How does a small protein hold on to a surface that is part helix and part exposed strand edge? The strand offers backbone hydrogen bonds, while the helix presents a mixture of greasy and charged side chains, and a binder has to suit both. This is the problem posed by baseplate assembly protein W from Gammaproteobacteria, approached here with a 71-residue minibinder. All structures and binding effects below are model predictions, and none is an experimental result.

Target sequence: MKFTGMDCHNGRALSDSDHIRQSITDILMTPIGARVMRREYGSLLPNLIDQPQNPALRLKIMSACYMALLRWEPRIRLQTINYLRSDQGELSVEISGVNVQNDTQLLISIPVR

Starting binder: DLEDLFEDFSLVIEEADDDDEVYFIIESGDGKTLRITVDELERIADPDDDEDLPESVKEFIEKFEKKQKEQ

In silico complex, binder last:
């Protein structure tokens, strides 16, 4: 039996994808204007999720997610954005795409309510 | 009725003739689709103006809402 310290399986590849997931979450949940040094950074999502839910708003939410990620996270090539509702009334945005650095599939779920 | 999950809308990103051109398909849970351009998506993303939705998107939403109410 060998004792190895930290076993970082695929650490480099997983670290890259984990960083992209964290970046996506940060971009989408940061209101535009919240950062002093980068006032355009973020998305309109936090503002939109405060509004009453209707089909038009849901389309605005998905579109805002796409536009923010296109601007601030170039390492993902977006494929789909889904608006999902659970049986408990919980709402989420599911984002899928490809990590352009290593061609791996990324799937991120962002709770919106 | 607690198990009635539905996906209201999906936004699918498609590439056109080359990698620099994209278009988008909005899919509703009832299987209807609408193809839109980048310019139309940008108009949808603007939260300050409900009146500025593209007409095709307004019609798509109206049909979706009408069907929902009939259920």
């Amino acid at each position: 039996m060998k004792f190895t310290g930290m076993d970082c399986h695929n650490g480099r590849a997983l670290s890259d994808s984990d960083h992209i997931r964290q970046s996506i979450t940060d971009i989408l949940m940061t209101p535009i204007g919240a950062r002093v040094m980068r006032r355009e950074y973020g998305s309109l999502l936090p503002n939109l999720i405060d509004q009453p839910q209707n089909p038009a708003l849901r389309l605005k939410i998905m579109s805002a997610c796409y536009m923010a990620l296109l601007r601030w996270e170039p390492r993902i090539r977006l494929q789909t954005i889904n608006y999902l509702r659970s049986d408990q009334g919980e709402l989420s945005v599911e984002i899928s795409g490809v990590n352009v650095q290593n061609d791996t599939q990324l799937l991120i779920s962002i709770p919106v309510r | 009725d607690l198990e009635d999950l539905f996906e209201d809308f999906s936004l699918v990103i498609e590439e056109a003739d080359d990698d620099d051109e994209v278009y988008f398909i909005i899919e509703s849970g009832d299987g209807k689709t609408l193809r839109i351009t980048v310019d139309e998506l940008e108009r949808i993303a603007d939260p300050d103006d409900d009146e500025d939705l593209p007409e095709s998107v307004k019609e798509f939403i109206e049909k979706f809402e009408k069907k929902q109410k009939e259920q």

The binder's first strand pairs with the target strand around Gln79 to Tyr83. Its second strand and two helices meet the target helix running from Pro55 to Met67. Every edit is to the binder, and each mutant is built on, and compared with, the running best.

Q: What happens with glutamate 7 to isoleucine, phenylalanine 9 to tyrosine and isoleucine 61 to lysine?

A: Computed binding goes down sharply, and the model cannot place the binder with confidence. Originally, Glu7 rests on target Leu84, Phe9 on target Pro55, Leu59 and Met62, and Ile61 on target Ala56 and Leu59. Adding a hydroxyl and a charge to that greasy patch may be costly, though no single edit can be blamed.

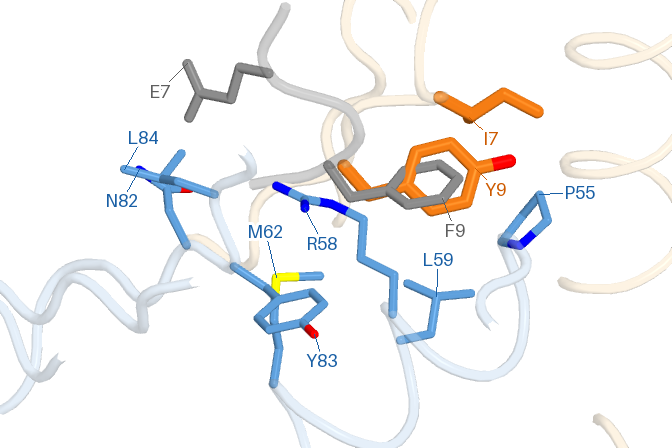
Phenylalanine 9 to tyrosine and glutamate 7 to isoleucine near target Pro55, Leu59, Met62 and Leu84, with old side chains gray, new ones orange and target residues blue. These views use one predicted model apiece and draw its polar contacts as dashes; a bond that most other predictions lack is treated as absent in the text.

Q: What about leucine 11 to glycine with isoleucine 44 to glutamate?

A: Computed binding falls steeply, with no reliable pose. Leu11, in the first strand, lies against target Met62 and Ile81, and Ile44, in the first helix, covers target Leu59, Lys60 and Ser63. Glycine removes a side chain and loosens a strand, while glutamate brings charge beside a leucine, so either could contribute.

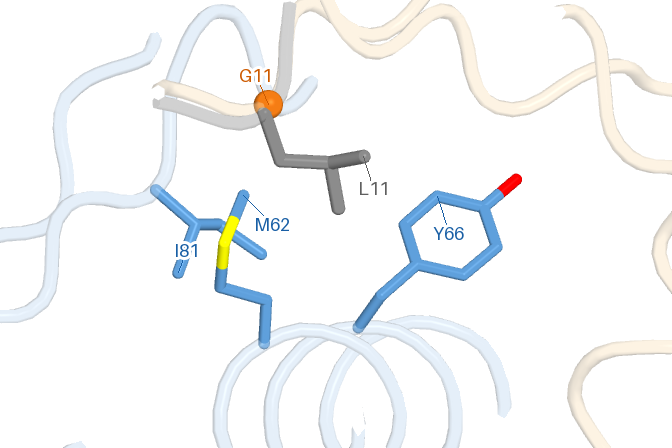
Leucine 11 to glycine, with target Met62, Tyr66 and Ile81.

Q: How do isoleucine 13 to valine and phenylalanine 64 to tyrosine fare?

A: Computed binding goes up, and this mutant becomes the running best. Val13 gives up contact with target Thr80 but still touches Tyr66, Leu78 and Gln79, keeping its backbone hydrogen bond to Gln79. Tyr64, in the second helix, sits on target Pro55 as phenylalanine did. Both edits are conservative, and the contacts do not explain the gain.

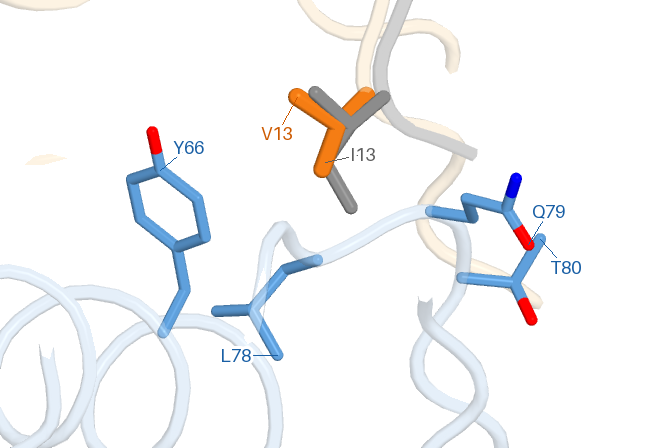
Isoleucine 13 to valine, with target Tyr66, Leu78, Gln79 and Thr80.

Q: What follows from phenylalanine 24 to tyrosine and glutamate 65 to arginine?

A: Computed binding goes down a long way. Tyr24, in the second strand, stays against target Tyr66 and adds a hydrogen bond to it, while Arg65 only grazes target Pro55, where glutamate was settled. Contacts shift elsewhere too, with binder Phe9 leaving target Met62 and binder Ile61 leaving target Ala56. The new hydrogen bond does not ensure a better fit overall.

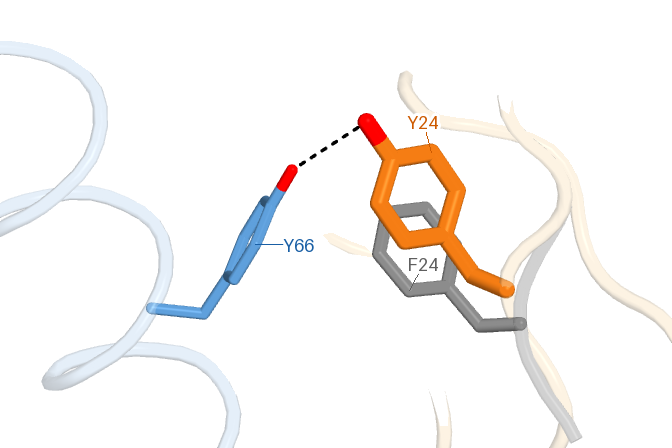
Phenylalanine 24 to tyrosine, with target Tyr66.

Q: And phenylalanine 9 to isoleucine, phenylalanine 24 to threonine and aspartate 49 to serine?

A: Computed binding drops heavily. Ile9 makes a backbone hydrogen bond to target Arg58 but loses the ring's packing against Pro55, Leu59 and Met62. Thr24 still reaches target Tyr66, and loop residue 49 loses a faint contact with target Lys60. The vacated greasy patch is a plausible cause, although not an isolated one.

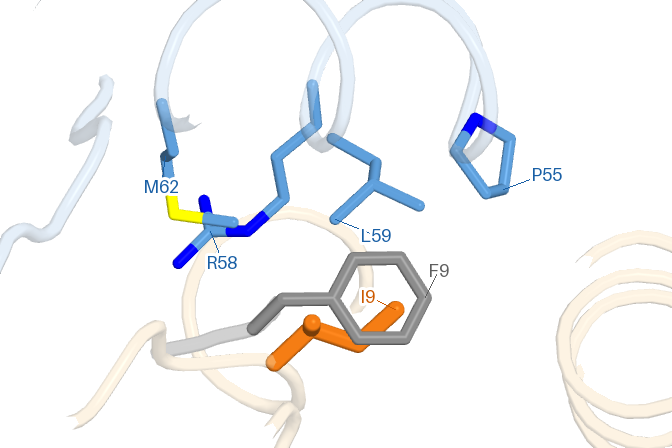
Phenylalanine 9 to isoleucine, with target Pro55, Arg58, Leu59 and Met62.

Q: What comes of alanine 45 to methionine, aspartate 50 to tryptophan and isoleucine 61 to leucine?

A: Computed binding goes down sharply, leaving the binder's position uncertain. In the running best, Ala45 sits against target Ser63, Asp50 forms a salt bridge with target Lys60, and Ile61 touches target Ala56 and Leu59. Methionine may crowd the helix, and tryptophan cannot supply the charge pair.

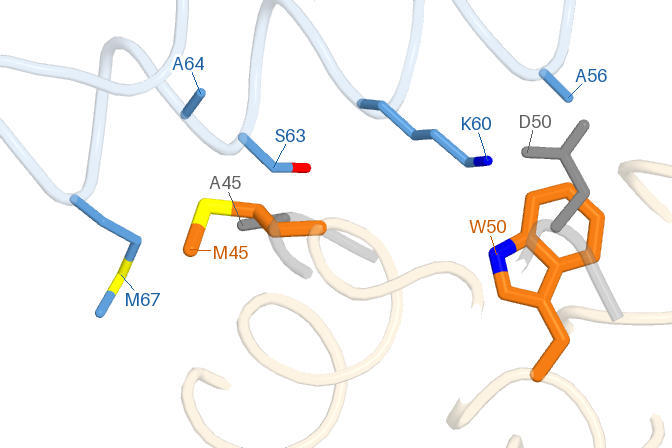
Alanine 45 to methionine and aspartate 50 to tryptophan, near target Lys60 and Ser63.

Q: What does pairing phenylalanine 9 to tyrosine with phenylalanine 24 to methionine do?

A: Computed binding is far lower. Tyr9 keeps target Pro55 and Met62 but loses Leu59, and Met24 takes over the contact with target Tyr66. New contacts elsewhere, including binder Phe6 on target Arg85, do not compensate. The hydroxyl may displace the ring at 9, or the flexible methionine may support Tyr66 less well.

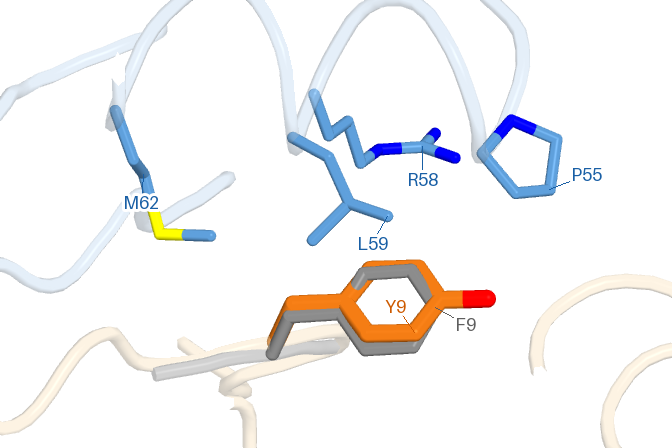
Phenylalanine 9 to tyrosine, with target Pro55, Arg58, Leu59 and Met62.

Q: How does the binder respond to leucine 11 to tyrosine and alanine 45 to valine?

A: Computed binding falls a long way, and no dependable complex emerges. Both edits add bulk facing the target helix, where Leu11 meets target Met62 and Ala45 meets target Ser63. Crowding is a reasonable guess, and valine is also less comfortable in a helix than alanine.

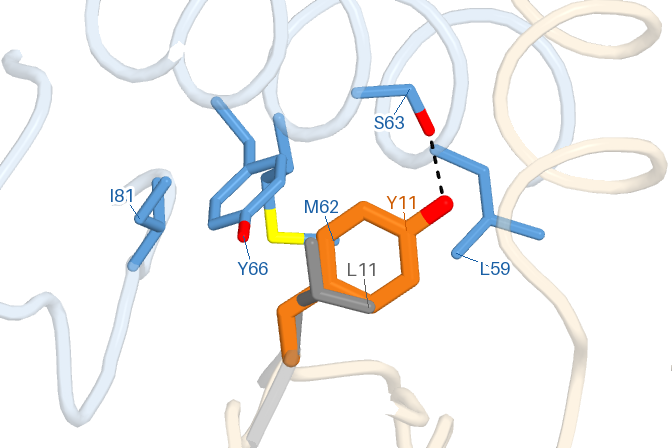
Leucine 11 to tyrosine, with target Leu59, Met62, Ser63, Tyr66 and Ile81.

Q: What about aspartate 8 to glutamate, glutamate 42 to alanine and proline 47 to alanine?

A: Computed binding goes up, and all three edits enter the running best. Asp8 had a salt bridge to target Arg58, whereas Glu8, one carbon longer, bridges both Arg58 and Arg85. It also lies against target Tyr83 and Arg85 and makes a backbone hydrogen bond to Tyr83. Ala42 keeps the contact with target Met67, and Ala47 leaves target Leu44 and just brushes Lys60. Binder Asp4 and Phe6 now reach target Asp87, extending the strand pairing. Glutamate's reach is an attractive explanation, but the credit belongs to the set.

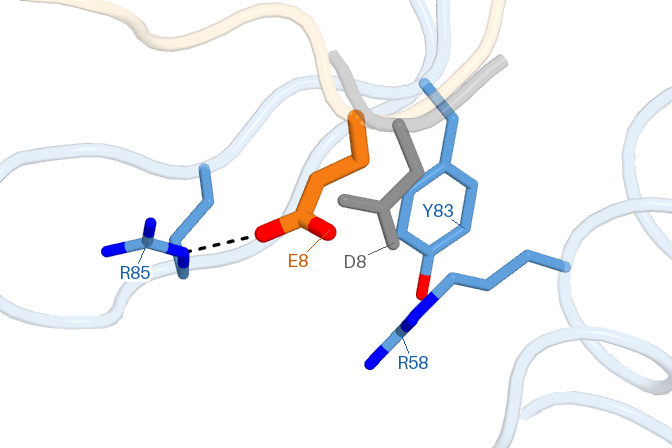
Aspartate 8 to glutamate, with target Arg58, Tyr83 and Arg85.

Q: What is the effect of leucine 2 to isoleucine and tyrosine 64 to arginine?

A: Computed binding goes down. Residue 2 has no lasting target contact in either form, while Arg64 loses the ring's hold on target Pro55. Binder Asp4 and Leu5 also let go of target Asp87 and Ser86. Aromatic rings stack well on proline, which may be what arginine fails to replace.

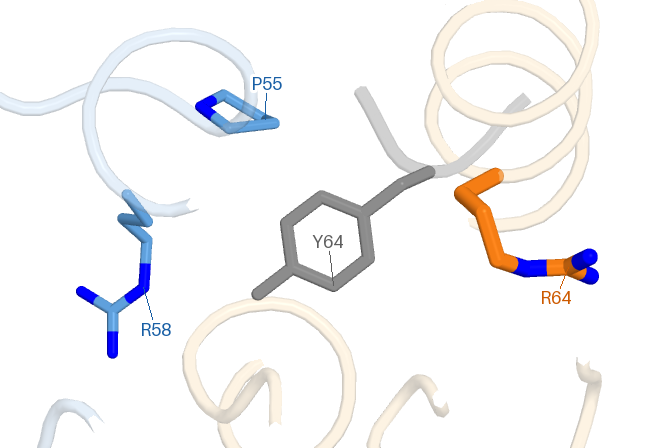
Tyrosine 64 to arginine, with target Pro55 and Arg58.

Q: Where do leucine 5 to isoleucine, leucine 41 to tyrosine and isoleucine 61 to phenylalanine lead?

A: Computed binding drops steeply, and the model finds no convincing arrangement. Leu5 had touched target Ser86, Leu41 target Ser63 and Tyr66, and Ile61 target Ala56 and Leu59. Two new rings may be more than the space between binder and target helices can hold.

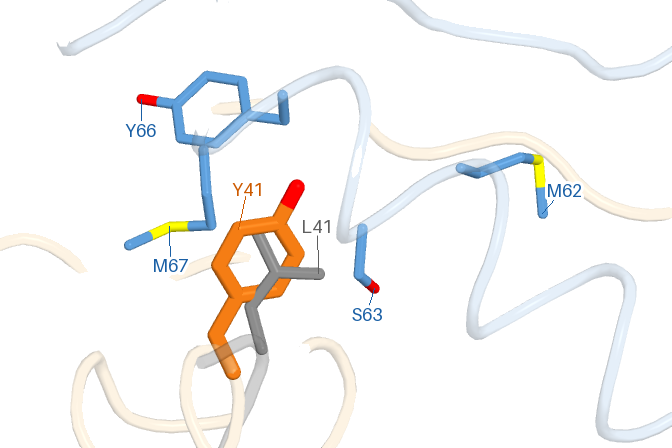
Leucine 41 to tyrosine, with target Met62, Ser63, Tyr66 and Met67.

Q: What if leucine 11 to tyrosine comes with isoleucine 26 to valine and glutamate 65 to phenylalanine?

A: Computed binding goes down sharply. Tyr11 keeps leucine's contacts with target Met62 and Ile81, adds packing on Leu59 and Ser63, and hydrogen bonds to Ser63 and the Leu59 backbone. Val26 and Phe65 retain target Leu59 and Pro55, respectively. However, binder Asp4 and Leu5 detach from the end of the target strand, so a richer local fit may come at the expense of the wider one.

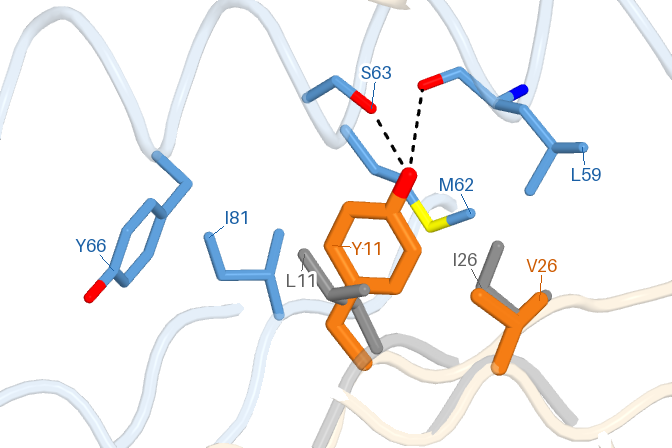
Leucine 11 to tyrosine and isoleucine 26 to valine, near target Leu59, Met62, Ser63 and Ile81.

Q: What do phenylalanine 6 to alanine and valine 22 to leucine do?

A: Computed binding stays about level, so the running best is kept. Ala6 loses the ring's contacts with target Ser86 and Asp87 but preserves the backbone hydrogen bond to Arg85. Residue 22 only skims target Tyr66 either way. Position 6 seems to serve mainly through its backbone.

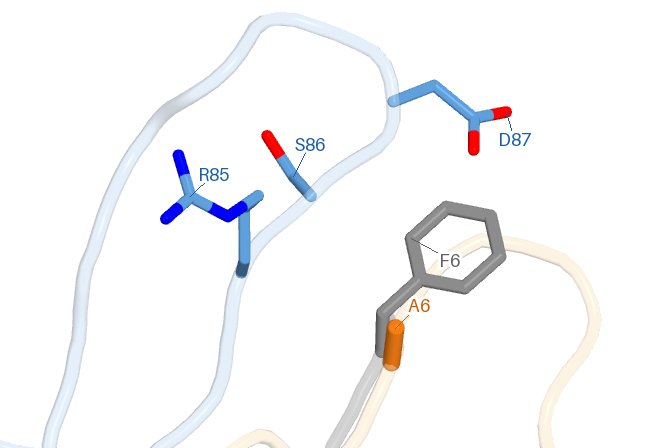
Phenylalanine 6 to alanine, with target Arg85, Ser86 and Asp87.

Q: How about glutamate 8 to glutamine with phenylalanine 24 to tryptophan?

A: Computed binding falls heavily. Gln8 holds no steady contact, forfeiting both salt bridges and the backbone bond to target Tyr83, and binder Asp4 and Leu5 lose their contacts too. Trp24 stays on target Tyr66 and adds a hydrogen bond. Glutamine has glutamate's length without its charge, which suggests that the charge matters, although tryptophan may share the blame.

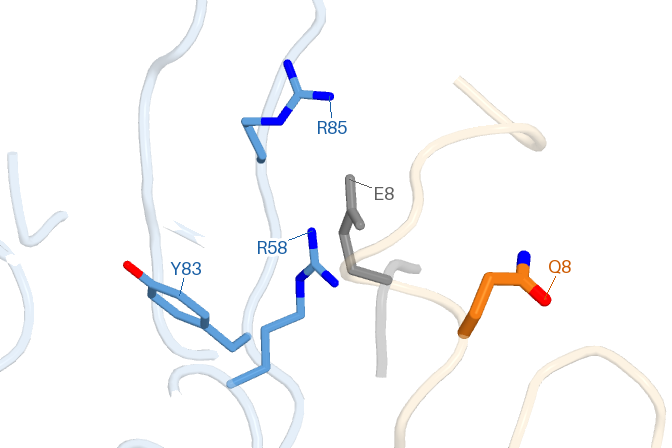
Glutamate 8 to glutamine, with target Arg58, Tyr83 and Arg85.

Q: What results from leucine 2 to phenylalanine, glutamate 3 to arginine and valine 13 to alanine?

A: Computed binding is essentially unchanged, and the edits are not kept. Residue 2 remains free of the target, and Arg3 gains only a glancing contact with target Asp87. Ala13 loses its packing on target Tyr66, Leu78 and Gln79 but keeps the backbone bond to Gln79, so side-chain size here appears to be negotiable.

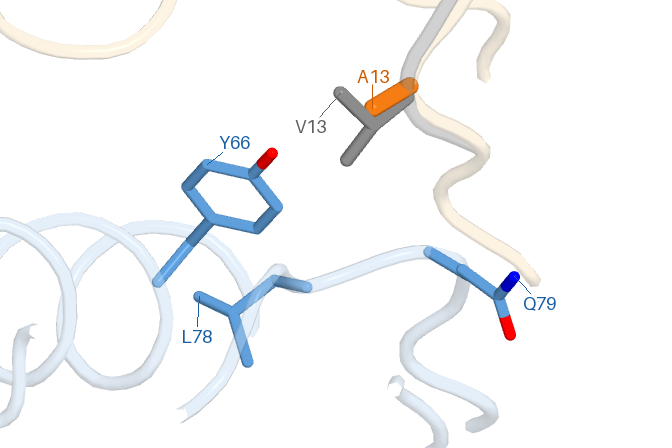
Valine 13 to alanine, with target Tyr66, Leu78 and Gln79.

Q: And glutamate 7 to threonine, phenylalanine 9 to tryptophan and isoleucine 44 to phenylalanine?

A: Computed binding goes down a long way. Thr7 keeps target Leu84 and adds Asn82. Trp9 retains target Pro55, Arg58 and Met62 but misses Leu59, while Phe44 holds Leu59 and loses Lys60 and Ser63. The larger rings touch fewer target residues, hinting at a mismatch of shape.

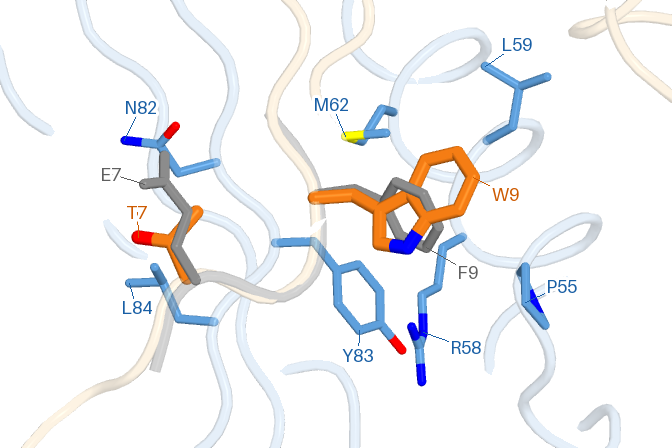
Phenylalanine 9 to tryptophan and glutamate 7 to threonine, near target Pro55, Leu59, Met62, Asn82 and Leu84.

Q: What happens with valine 12 to isoleucine, isoleucine 26 to valine and tyrosine 64 to leucine?

A: Computed binding goes down. Ile12 settles on target Thr80, which valine only brushed, and Val26 still meets target Leu59. Leu64 loses target Pro55, and binder Ile61 slips off Leu59. Since leucine and arginine both lose the proline, position 64 probably needs a ring rather than greasiness alone.

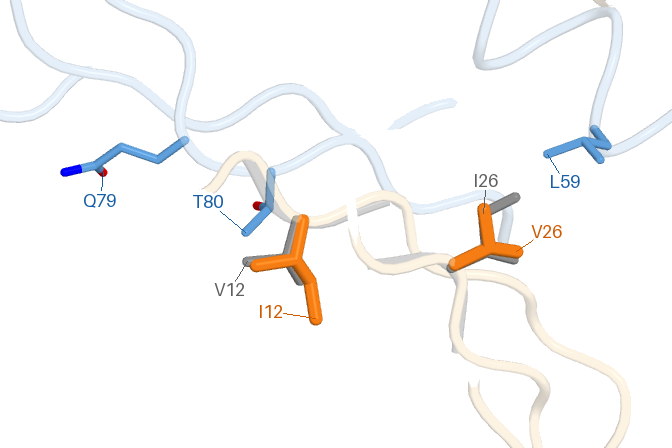
Valine 12 to isoleucine and isoleucine 26 to valine, with target Leu59, Gln79 and Thr80.

Q: What about aspartate 4 to proline, isoleucine 44 to tyrosine and alanine 47 to tyrosine?

A: Computed binding drops sharply, with no trustworthy placement of the binder. Asp4 had a backbone hydrogen bond to target Asp87, despite their like charges, and proline lacks the backbone hydrogen to donate such a bond. The tyrosines may also crowd target Leu59, Lys60 and Ser63, which Ile44 had covered.

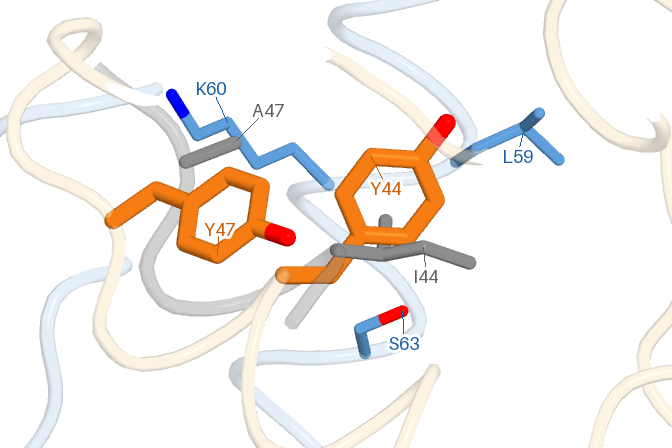
Isoleucine 44 to tyrosine and alanine 47 to tyrosine, with target Leu59, Lys60 and Ser63.

Q: How do leucine 2 to aspartate and leucine 41 to valine fare?

A: Computed binding holds about steady, and the running best stands. Residue 2 again stays clear of the target. Val41 keeps target Ser63 and Tyr66 and adds Met67, while binder Leu11 loses its packing on target Ile81. A smaller greasy side chain seems adequate at 41.

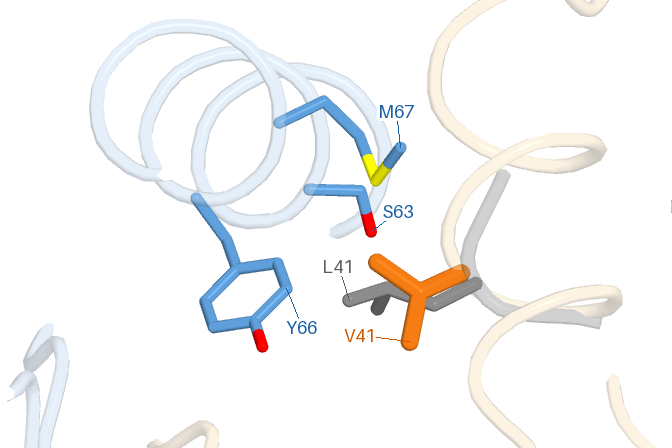
Leucine 41 to valine, with target Ser63, Tyr66 and Met67.

The best design overall carries aspartate 8 to glutamate, isoleucine 13 to valine, glutamate 42 to alanine, proline 47 to alanine and phenylalanine 64 to tyrosine. Its computed binding is far above that of the start, and its interface is predicted with confidence.

Final binder: DLEDLFEEFSLVVEEADDDDEVYFIIESGDGKTLRITVDELARIADADDDEDLPESVKEFIEKYEKKQKEQ

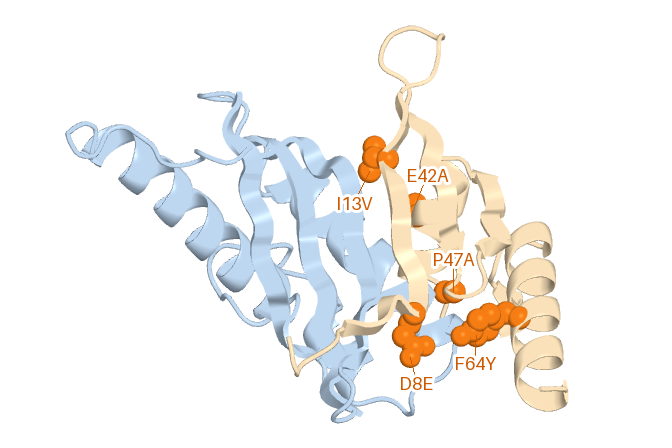
The whole final complex, with the target pale blue, the binder pale orange and side chains that differ from the start as orange spheres.

So what does this target want? The predictions favor a long strand pairing, with backbone hydrogen bonds from binder residues 4 to 13 onto target Asp87, Arg85, Tyr83, Ile81 and Gln79. Along it, they favor glutamate at 8 between target Arg58 and Arg85, phenylalanine at 9 over target Pro55, Leu59 and Met62, and leucine at 11 against target Met62 and Ile81.

Facing the target helix, they favor phenylalanine at 24 on Tyr66, isoleucines at 26, 44 and 61 around Leu59, alanine at 45 by Ser63, and an aromatic ring at 64 on Pro55. Binder position 2 appears permissive, and 6, 13 and 41 accept smaller side chains.

Because the edits come in groups, the warnings are inferences. The predictions argue against removing the charge at 8 or the ring at 64, replacing Phe9, Leu11 or Phe24, and adding bulk or charge at 44 and 61 or bulk at 45. Extra hydrogen bonds are not, in themselves, a sign of stronger predicted binding.